# Fitting a nanobody to a norsolorinic acid reductase-like protein

The site on this fungal norsolorinic acid reductase-like protein posed a mixed chemical problem. Leucines and aromatic rings on a helix and nearby strands offered greasy surface, but lysine and arginine lay among them. A binder had to cover the nonpolar parts while accommodating those charges.

Target sequence: MTSTIVLISGANRGLGKGLLELYLAKPDHIVIAANRDPENAASKALAKLPTGSGSRLIVVKVDASIETDALEAVKTLTSQGIDHIDIVIANAGVSYAWPKVSELKIEDLQGHLVPNVFGVVWLYQATLPLLLKAERPKFATIGSTSGCLEVSCSSRERWYWVLFMIADFKQ

Starting nanobody (VHH): EVQLVESGGGLVQPGGSLRLSCVGSGRGFDPLFRGWYRQAPGQEPEFLARIFIDGSIEYADSVKGRFTISRDLAKSTVYLQMDYLKPEDTAVYYCNALLVDTWEDAWGQGTQVTVSS

Predicted structure:
């Protein structure tokens, strides 16, 4: 009876879209695509995806580089009757420069840290009140190297994947 | 219940090749990615390769150029082609999958690969 509610950032292409397709095809799921640009062709195409019985898609704007977007998205979701979230998957990020540390430009570092680290934290903080209302909440990040960040939730907690910072400064 | 079954391990001489297979089955087999790890005695498990649901692939630096991951979706099978094998590649090789229903890893029982003359 109760729907499983899954929020995926960066869900309009690649791995995020693959995850969205997987969940959306399941019965009784509300799948929330938190995309940088809800109005682009990739986001609009999501509406045509195979959808399981009793399932539906919601698209909201979240640019991982914009501090306030996640909070605004949660406000929008709450106004639409979303009262909890079972799974949050932080998949949005960028990778456009890979210099040696000795050659690193600060603006390139900031351009990666903001969406890949700060954006993940902002999404976690914004969704945490809704995660805490779920029975078995999960917050997961997707990165090139697996890690573990235990997320403390009110009753039953699971191991979560931790995004390894792009700027982990492999020396 | 989800099951992963590896095969293709064995004894091979240095410079040789092996192809490992991993068949996934069972209710709830719904992987975000499938991958390969190895563990030699007394060592930490080492990530080797994974292939994601969208077909994107990640390799460990230690095996790039020698190992190739691939899949056959119709057979629910993932492969690890291992070329130019060295004695240092001797280990138990495990396949794994991250299941999206539970967000838990599933693991095979492992297959021994021994590279020795």
């Amino acid at each position: 009876m109760t729907s499983t509610i899954v929020l995926i950032s960066g869900a309009n292409r690649g791995l995020g879209k693959g995850l969205l397709e997987l969940y959306l095809a399941k019965p009784d799921h509300i799948v929330i695509a938190a995309n940088r640009d809800p109005e682009n062709a990739a986001s609009k195409a999501l509406a045509k995806l195979p959808t399981g019985s009793g399932s539906r898609l919601i698209v909201v704007k979240v640019d991982a580089s914009i501090e306030t977007d996640a909070l605004e998205a949660v406000k929008t979701l709450t106004s639409q009757g979303i009262d909890h979230i079972d799974i949050v998957i932080a998949n949005a990020g960028v990778s456009y420069a890979w210099p040696k540390v000795s050659e690193l430009k600060i603006e390139d570092l900031q351009g990666h840290l903001v969406p890949n680290v700060f954006g993940v934290v902002w999404l976690y903080q914004a969704t945490l009140p809704l995660l805490l209302k779920a029975e078995r909440p999960k917050f997961a990040t997707i990165g090139s190297t697996s890690g573990c960040l235990e997320v403390s939730c009110s009753s039953r907690e699971r191991w979560y994947w931790v995004l390894f910072m792009i700027a982990d400064f492999k020396q | 219940e989800v099951q992963l079954v590896e095969s293709g391990g064995g004894l091979v001489q240095p410079g040789g090749s092996l192809r490992l297979s991993c068949v996934g089955s069972g209710r709830g087999f719904d992987p975000l990615f499938r991958g390969w790890y190895r563990q030699a005695p007394g060592q930490e498990p080492e990530f080797l390769a994974r292939i994601f649901i969208d077909g994107s692939i990640e390799y460990a630096d230690s095996v790039k150029g020698r190992f190739t991951i691939s899949r056959d979706l119709a057979k629910s099978t993932v492969y690890l082609q291992m070329d130019y094998l060295k004695p240092e590649d001797t280990a138990v090789y495990y396949c794994n999958a991250l299941l999206v229903d539970t967000w838990e890893d599933a693991w095979g029982q492992g297959t021994q690969v021994t590279v020795s003359s």

All structures and shifts in binding described here came from computation, not measurement. Residues are numbered sequentially along each chain, without an antibody numbering scheme. Each step modified the current lead, initially the starting nanobody, and was compared with it.

## Step 1: L32M, I53E and D101F

Binder L32 in CDR1 lay against target L15 and L19, I53 in CDR2 covered target G18, and D101 in CDR3 formed a salt bridge with target K26. Following L32M, I53E and D101F, predicted binding was weaker, and the lead stood. No reliable pose emerged, so the loss could not be traced to any single change.

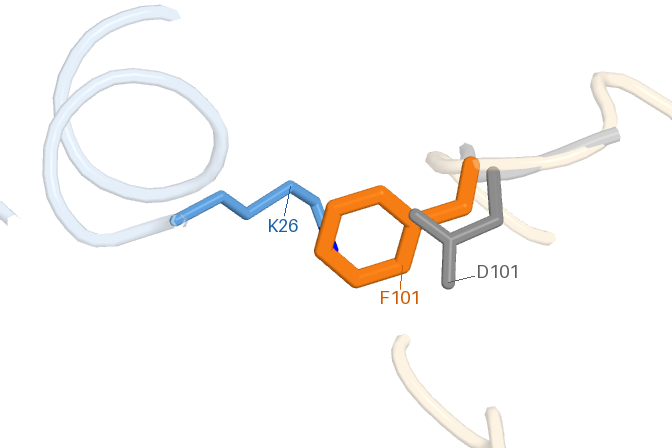
D101F overlaid on the earlier pose near target K26, with the old side chain gray, the new one orange and target residues blue. Dashes in these pictures mark polar contacts in a single prediction; only those that persist from model to model count as bonds in the text.

## Step 2: D101N

This change removed the charge that paired binder D101 with target K26. Once D101N was made, the modelled grip was about as tight as before, and the lead was kept. The pose moved and N101 only grazed K26, suggesting that this salt bridge was dispensable here.

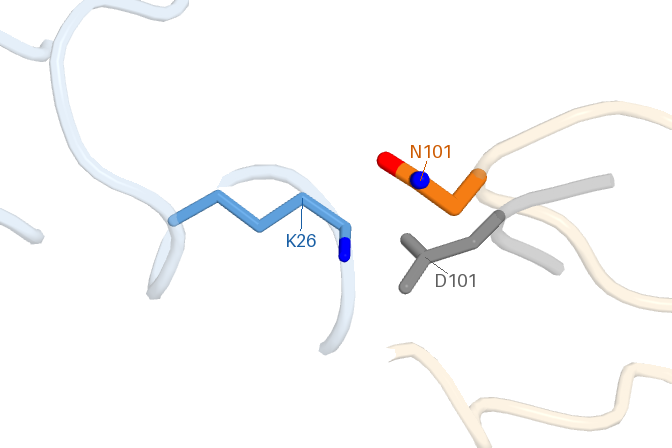
D101N beside target K26.

## Step 3: D54N

Binder D54 in CDR2 rested on target G14 and L15 and hydrogen-bonded to the L15 backbone. Set against the current lead, D54N was predicted to be inferior and was dropped. Its placement was uncertain, but since asparagine is similar in size, the missing charge may have mattered.

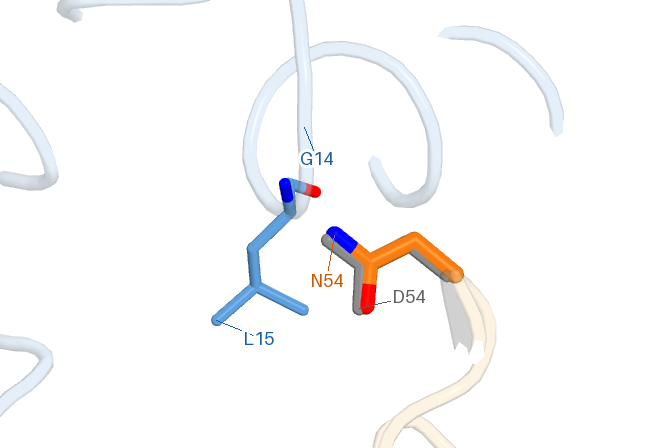
D54N overlaid on the earlier pose, with target G14 and L15.

## Step 4: L98D

Binder L98 in CDR3 had no consistent contact with the target. Given L98D, the model expected diminished binding, and leucine stayed. The variant had no dependable pose, and the contacts offered no explanation.

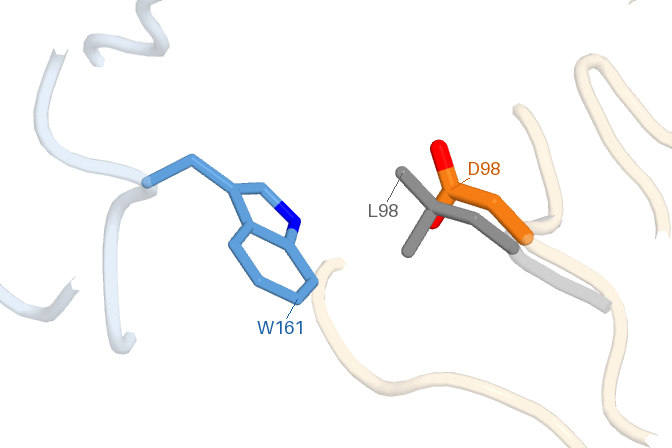
L98D overlaid on the earlier pose, near target W161.

## Step 5: F52W, I53V and S56Y

In the binder's CDR2, F52 touched target L15, I53 touched target G18, and S56 made no lasting contact. With F52W, I53V and S56Y, the binder was predicted to hold the target more firmly and became the current lead.

In a shifted pose, W52 spanned L15 and R158, and V53 met G18 and L22. Y56 lay along target R156 and R158 and hydrogen-bonded to the R156 backbone. Binder D54 gained a salt bridge to R158, F33 reached target Y160, and D30 moved from L22 toward K26. Aromatic rings suit arginine's flat, charged end, which may have helped, though the three changes shared the credit.

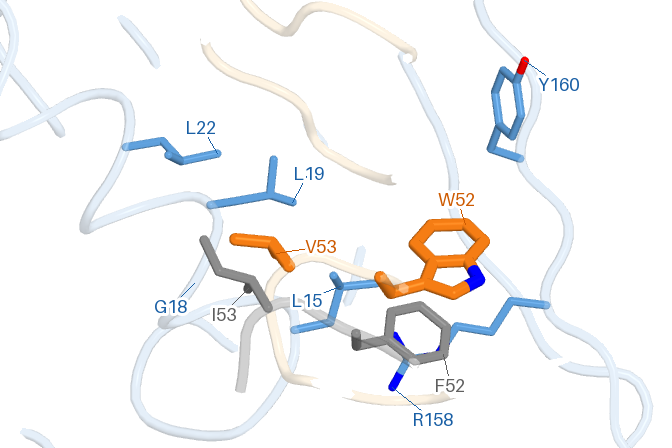
I53V and F52W with target L15, G18, L19, L22, R158 and Y160.

## Step 6: D105E

Binder D105 in CDR3 only brushed target Y160. Where D105E was made, predicted affinity climbed sharply, and the variant took the lead. E105 hydrogen-bonded to Y160, probably because the extra methylene brought its carboxylate within reach of the tyrosine hydroxyl.

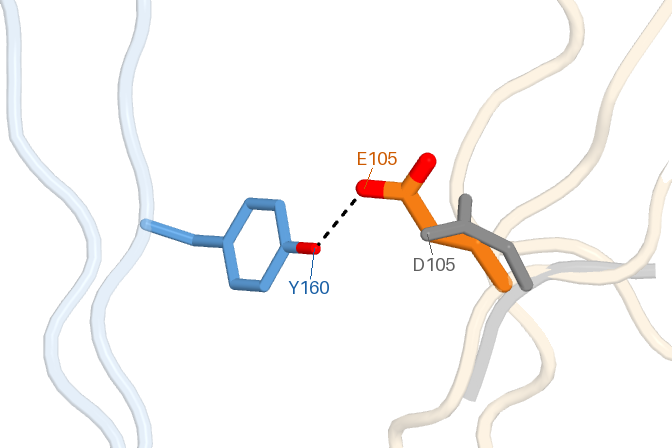
D105E beside target Y160.

## Step 7: F33W

Binder F33 in CDR1 leaned on target Y160. Following F33W, computed binding was less tight, so phenylalanine remained. W33 still met Y160, but binder W103 lost target I142 and Y160, and binder E58 lost target E157. Binder F47 and Y56 found new contacts, while binder R50 came near the like charge of target R156. The larger ring apparently disturbed its neighbors.

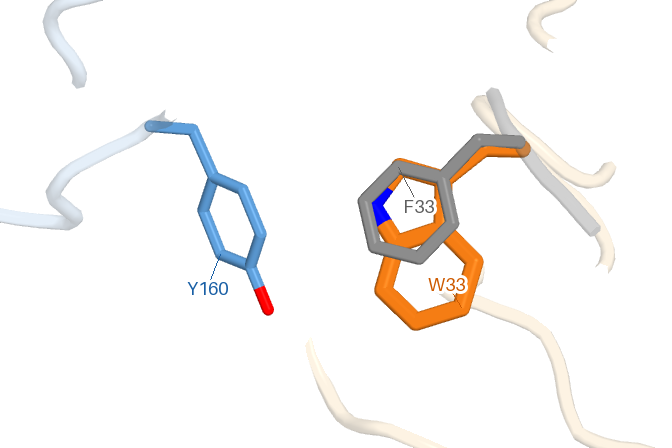
F33W against target Y160.

## Step 8: T102R

Binder T102 in CDR3 skimmed target K138 and F164. Once T102R was made, the predicted grip loosened, and the change was discarded. R102 made the same faint contacts, and the binder's D101 bridge to target K26 disappeared. That bridge had seemed dispensable in step 2, so a positive charge near K138 may also have contributed.

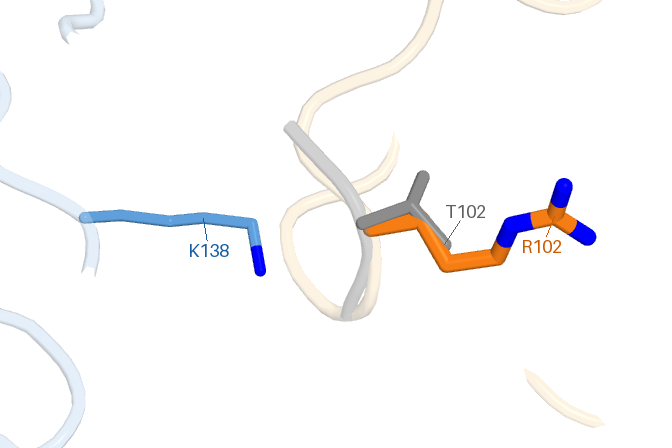
T102R near target K138.

## Step 9: E105K

This change reversed the charge of binder E105, the hydrogen-bond partner of target Y160. Against the current lead, E105K was computed to be far inferior and was rejected. K105 found no stable partner, and the binder's E58 and W103 lost target E157 and I142, respectively. Length alone was evidently insufficient, as lysine cannot accept a hydrogen bond as glutamate does.

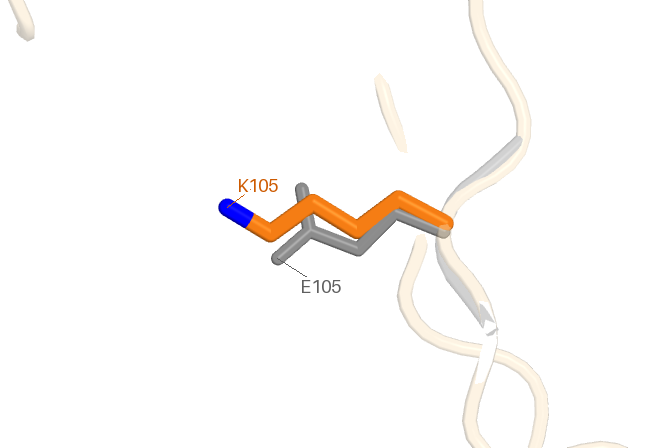
E105K, with the old binder overlaid on the new pose and no target residue close enough to draw.

## Step 10: L32I

Binder L32 now rested on target L19. Given L32I, the model expected improved binding, and this became the current lead. I32 touched the same residue, so the contacts did not explain the gain. Its branching nearer the backbone may have fitted the helix surface better.

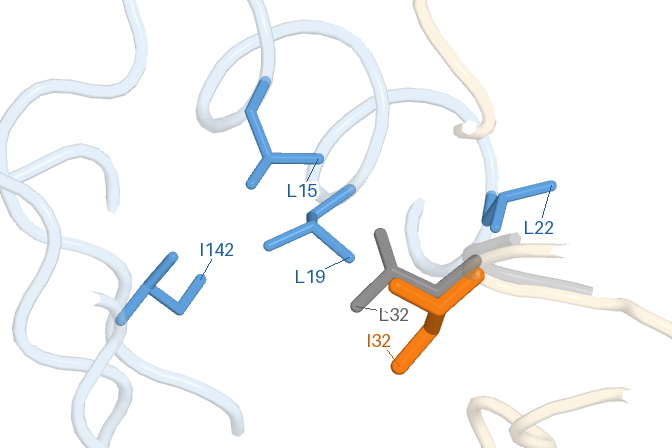
L32I among target L15, L19, L22 and I142.

## Step 11: Y56P, T102R and E104G

Binder Y56 bonded to the target's R156 backbone and lay against R158. T102 skimmed target K138 and F164, and E104 rested on F164. With Y56P, T102R and E104G, the modelled hold was much less firm, and none was kept. P56 retained R158 but lost the hydrogen bond, R102 only grazed K138, and G104 left F164. Any of these could have contributed.

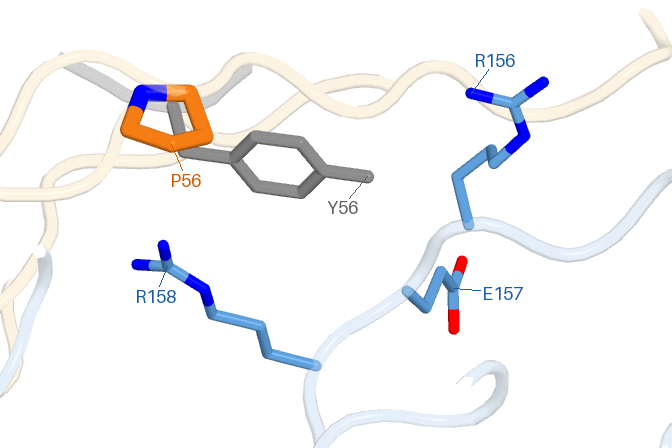
Y56P with target R156, E157 and R158.

## Step 12: L98D

In the current lead, binder L98 sat against target Y160. Where L98D was made, predicted affinity fell steeply, and the lead held. D98 touched and hydrogen-bonded to Y160, and binder W52 also reached that ring. However, binder E105 lost its bond to Y160 and E104 left target F164. The new carboxylate may have displaced a better-placed one.

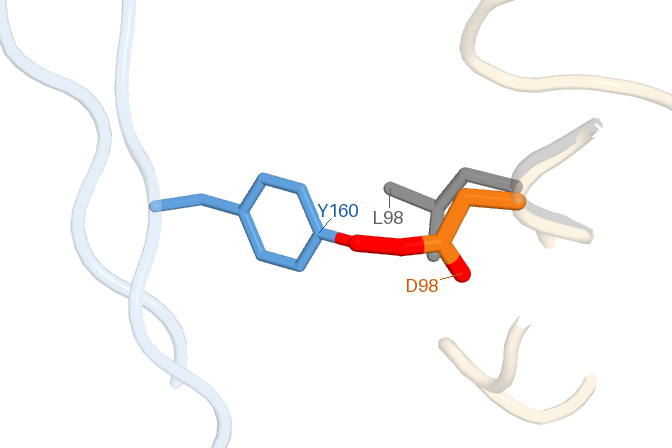
L98D beside target Y160.

## Step 13: W52F, Y56I and L98F

Binder W52 touched target L15 and R158, Y56 engaged target R156 and R158, and L98 met target Y160. Following W52F, Y56I and L98F, predicted binding was far weaker, and all three were abandoned. The pose moved: F52 kept only L15, I56 lost contact, and F98 lay on target F164 instead. Binder D54 lost its bridge to R158, and W103 lost target I142 and Y160. Stripping partners from R158 plausibly contributed, though no change was isolated.

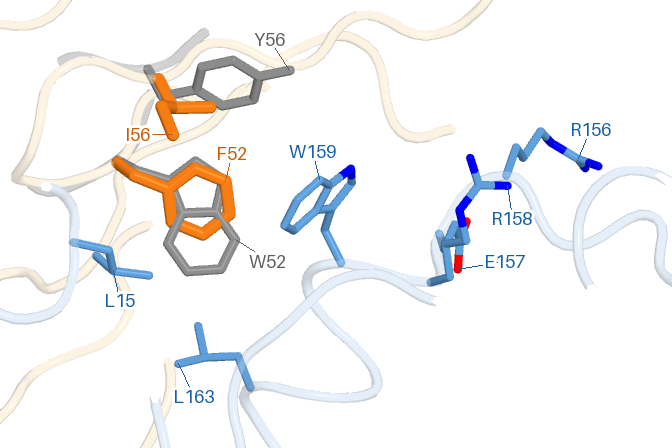
W52F and Y56I with target L15, R156, E157, R158, W159 and L163.

## Step 14: Y56K

Binder Y56 held the target's R156 backbone and flanked R158. Once Y56K was made, the computed grip was looser, so tyrosine stayed. K56 made no regular contact. In the altered pose, binder W52 and D54 lost R158, and F33 lost target Y160. Lysine lacked the ring and was probably repelled by the arginines.

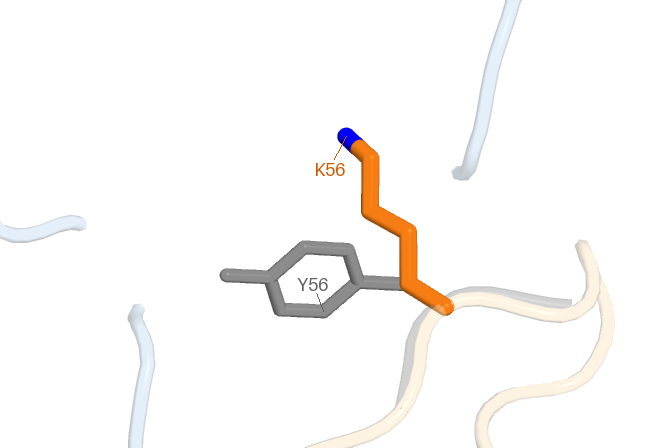
Y56K, with the old binder overlaid on the new pose and no target residue near enough to show.

## Step 15: L98N

Binder L98 supplied nonpolar contact to target Y160. Compared with the current lead, L98N was predicted to be inferior and was set aside. N98 had no persistent contact, although binder W103 gained target L19. Since neutral asparagine also fell short, aspartate's charge was probably not the whole problem at this position.

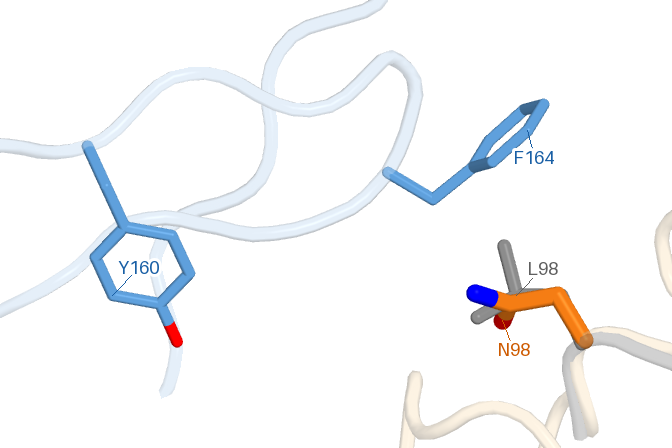
L98N with target Y160 and F164.

## Step 16: F33N, D54T and W103I

Binder F33 touched target Y160, and D54 engaged target G14, L15 and R158. W103 in CDR3 hydrogen-bonded to target Y23 and nestled among I89, K138, A140, I142, Y160 and V162. Given F33N, D54T and W103I, the model expected greatly diminished binding, and the lead was retained.

The pose changed. N33 lost contact, T54 touched target L15 and G18 without the polar bonds, and I103 reached only target I87 and K138. Binder W52, V53 and Y56 also lost interactions, while V100 met target K26 and E104 bridged to K138. Removing the large indole was probably costly, but its share could not be separated.

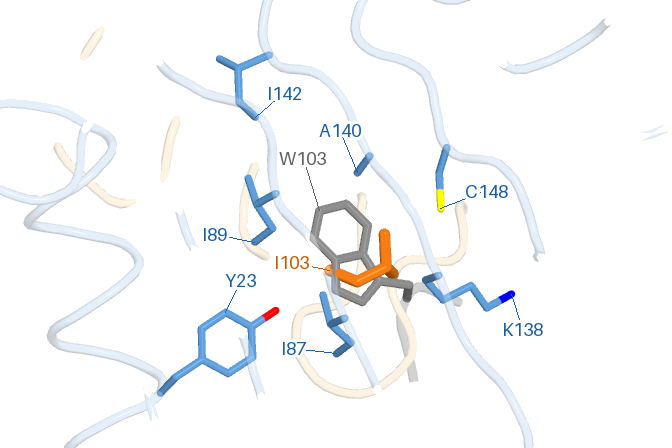
W103I with target Y23, I87, I89, K138, A140, I142 and C148.

## Step 17: W52F

Binder W52 lay against target L15 and R158. With W52F alone, the binder was predicted to hold less firmly, and tryptophan was kept. F52 touched both residues, but binder W103 lost target Y160. The larger ring may have seated the whole interface better.

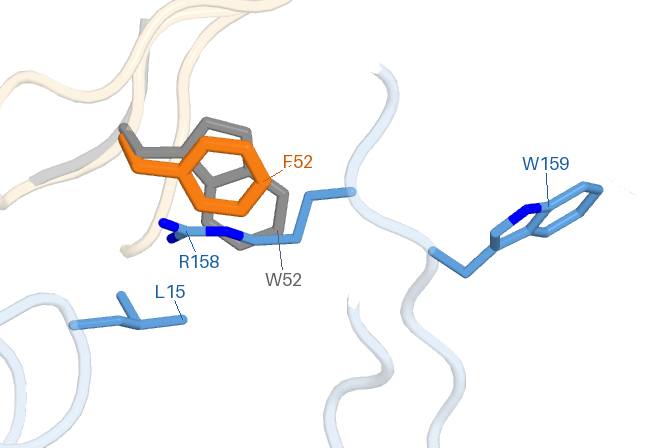
W52F with target L15, R158 and W159.

## The final design

The best design was the lead from step 10, carrying L32I, F52W, I53V, S56Y and D105E. It was predicted to bind far better than the start, with a confidently modelled interface.

Final sequence: EVQLVESGGGLVQPGGSLRLSCVGSGRGFDPIFRGWYRQAPGQEPEFLARIWVDGYIEYADSVKGRFTISRDLAKSTVYLQMDYLKPEDTAVYYCNALLVDTWEEAWGQGTQVTVSS

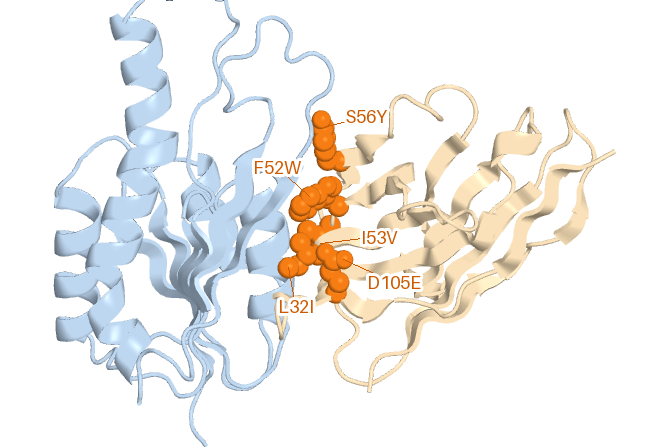
The final complex, with the target pale blue, the binder pale orange and side chains that differ from the start as orange spheres.

## What this target wants from a binder

The predictions favored nonpolar side chains along the target's helix: binder I32 on L19, V53 on G18 and L22, and V100 on L22 and Y23. They favored surrounding target R158 with the aromatic W52 and Y56 and the acidic D54. Target Y160 was best served by binder F33 and L98, with a glutamate at 105 long enough to hydrogen-bond. Binder W103 linked target Y23 to the strands, although it was never changed alone.

The predictions disfavored positive charge at binder positions 56, 102 and 105, small polar residues at 98, a neutral amide at 54, a larger ring at 33 and a smaller one at 52. The D101 salt bridge appeared optional in the starting design. A new hydrogen bond or contact was not enough when the interactions around it were lost.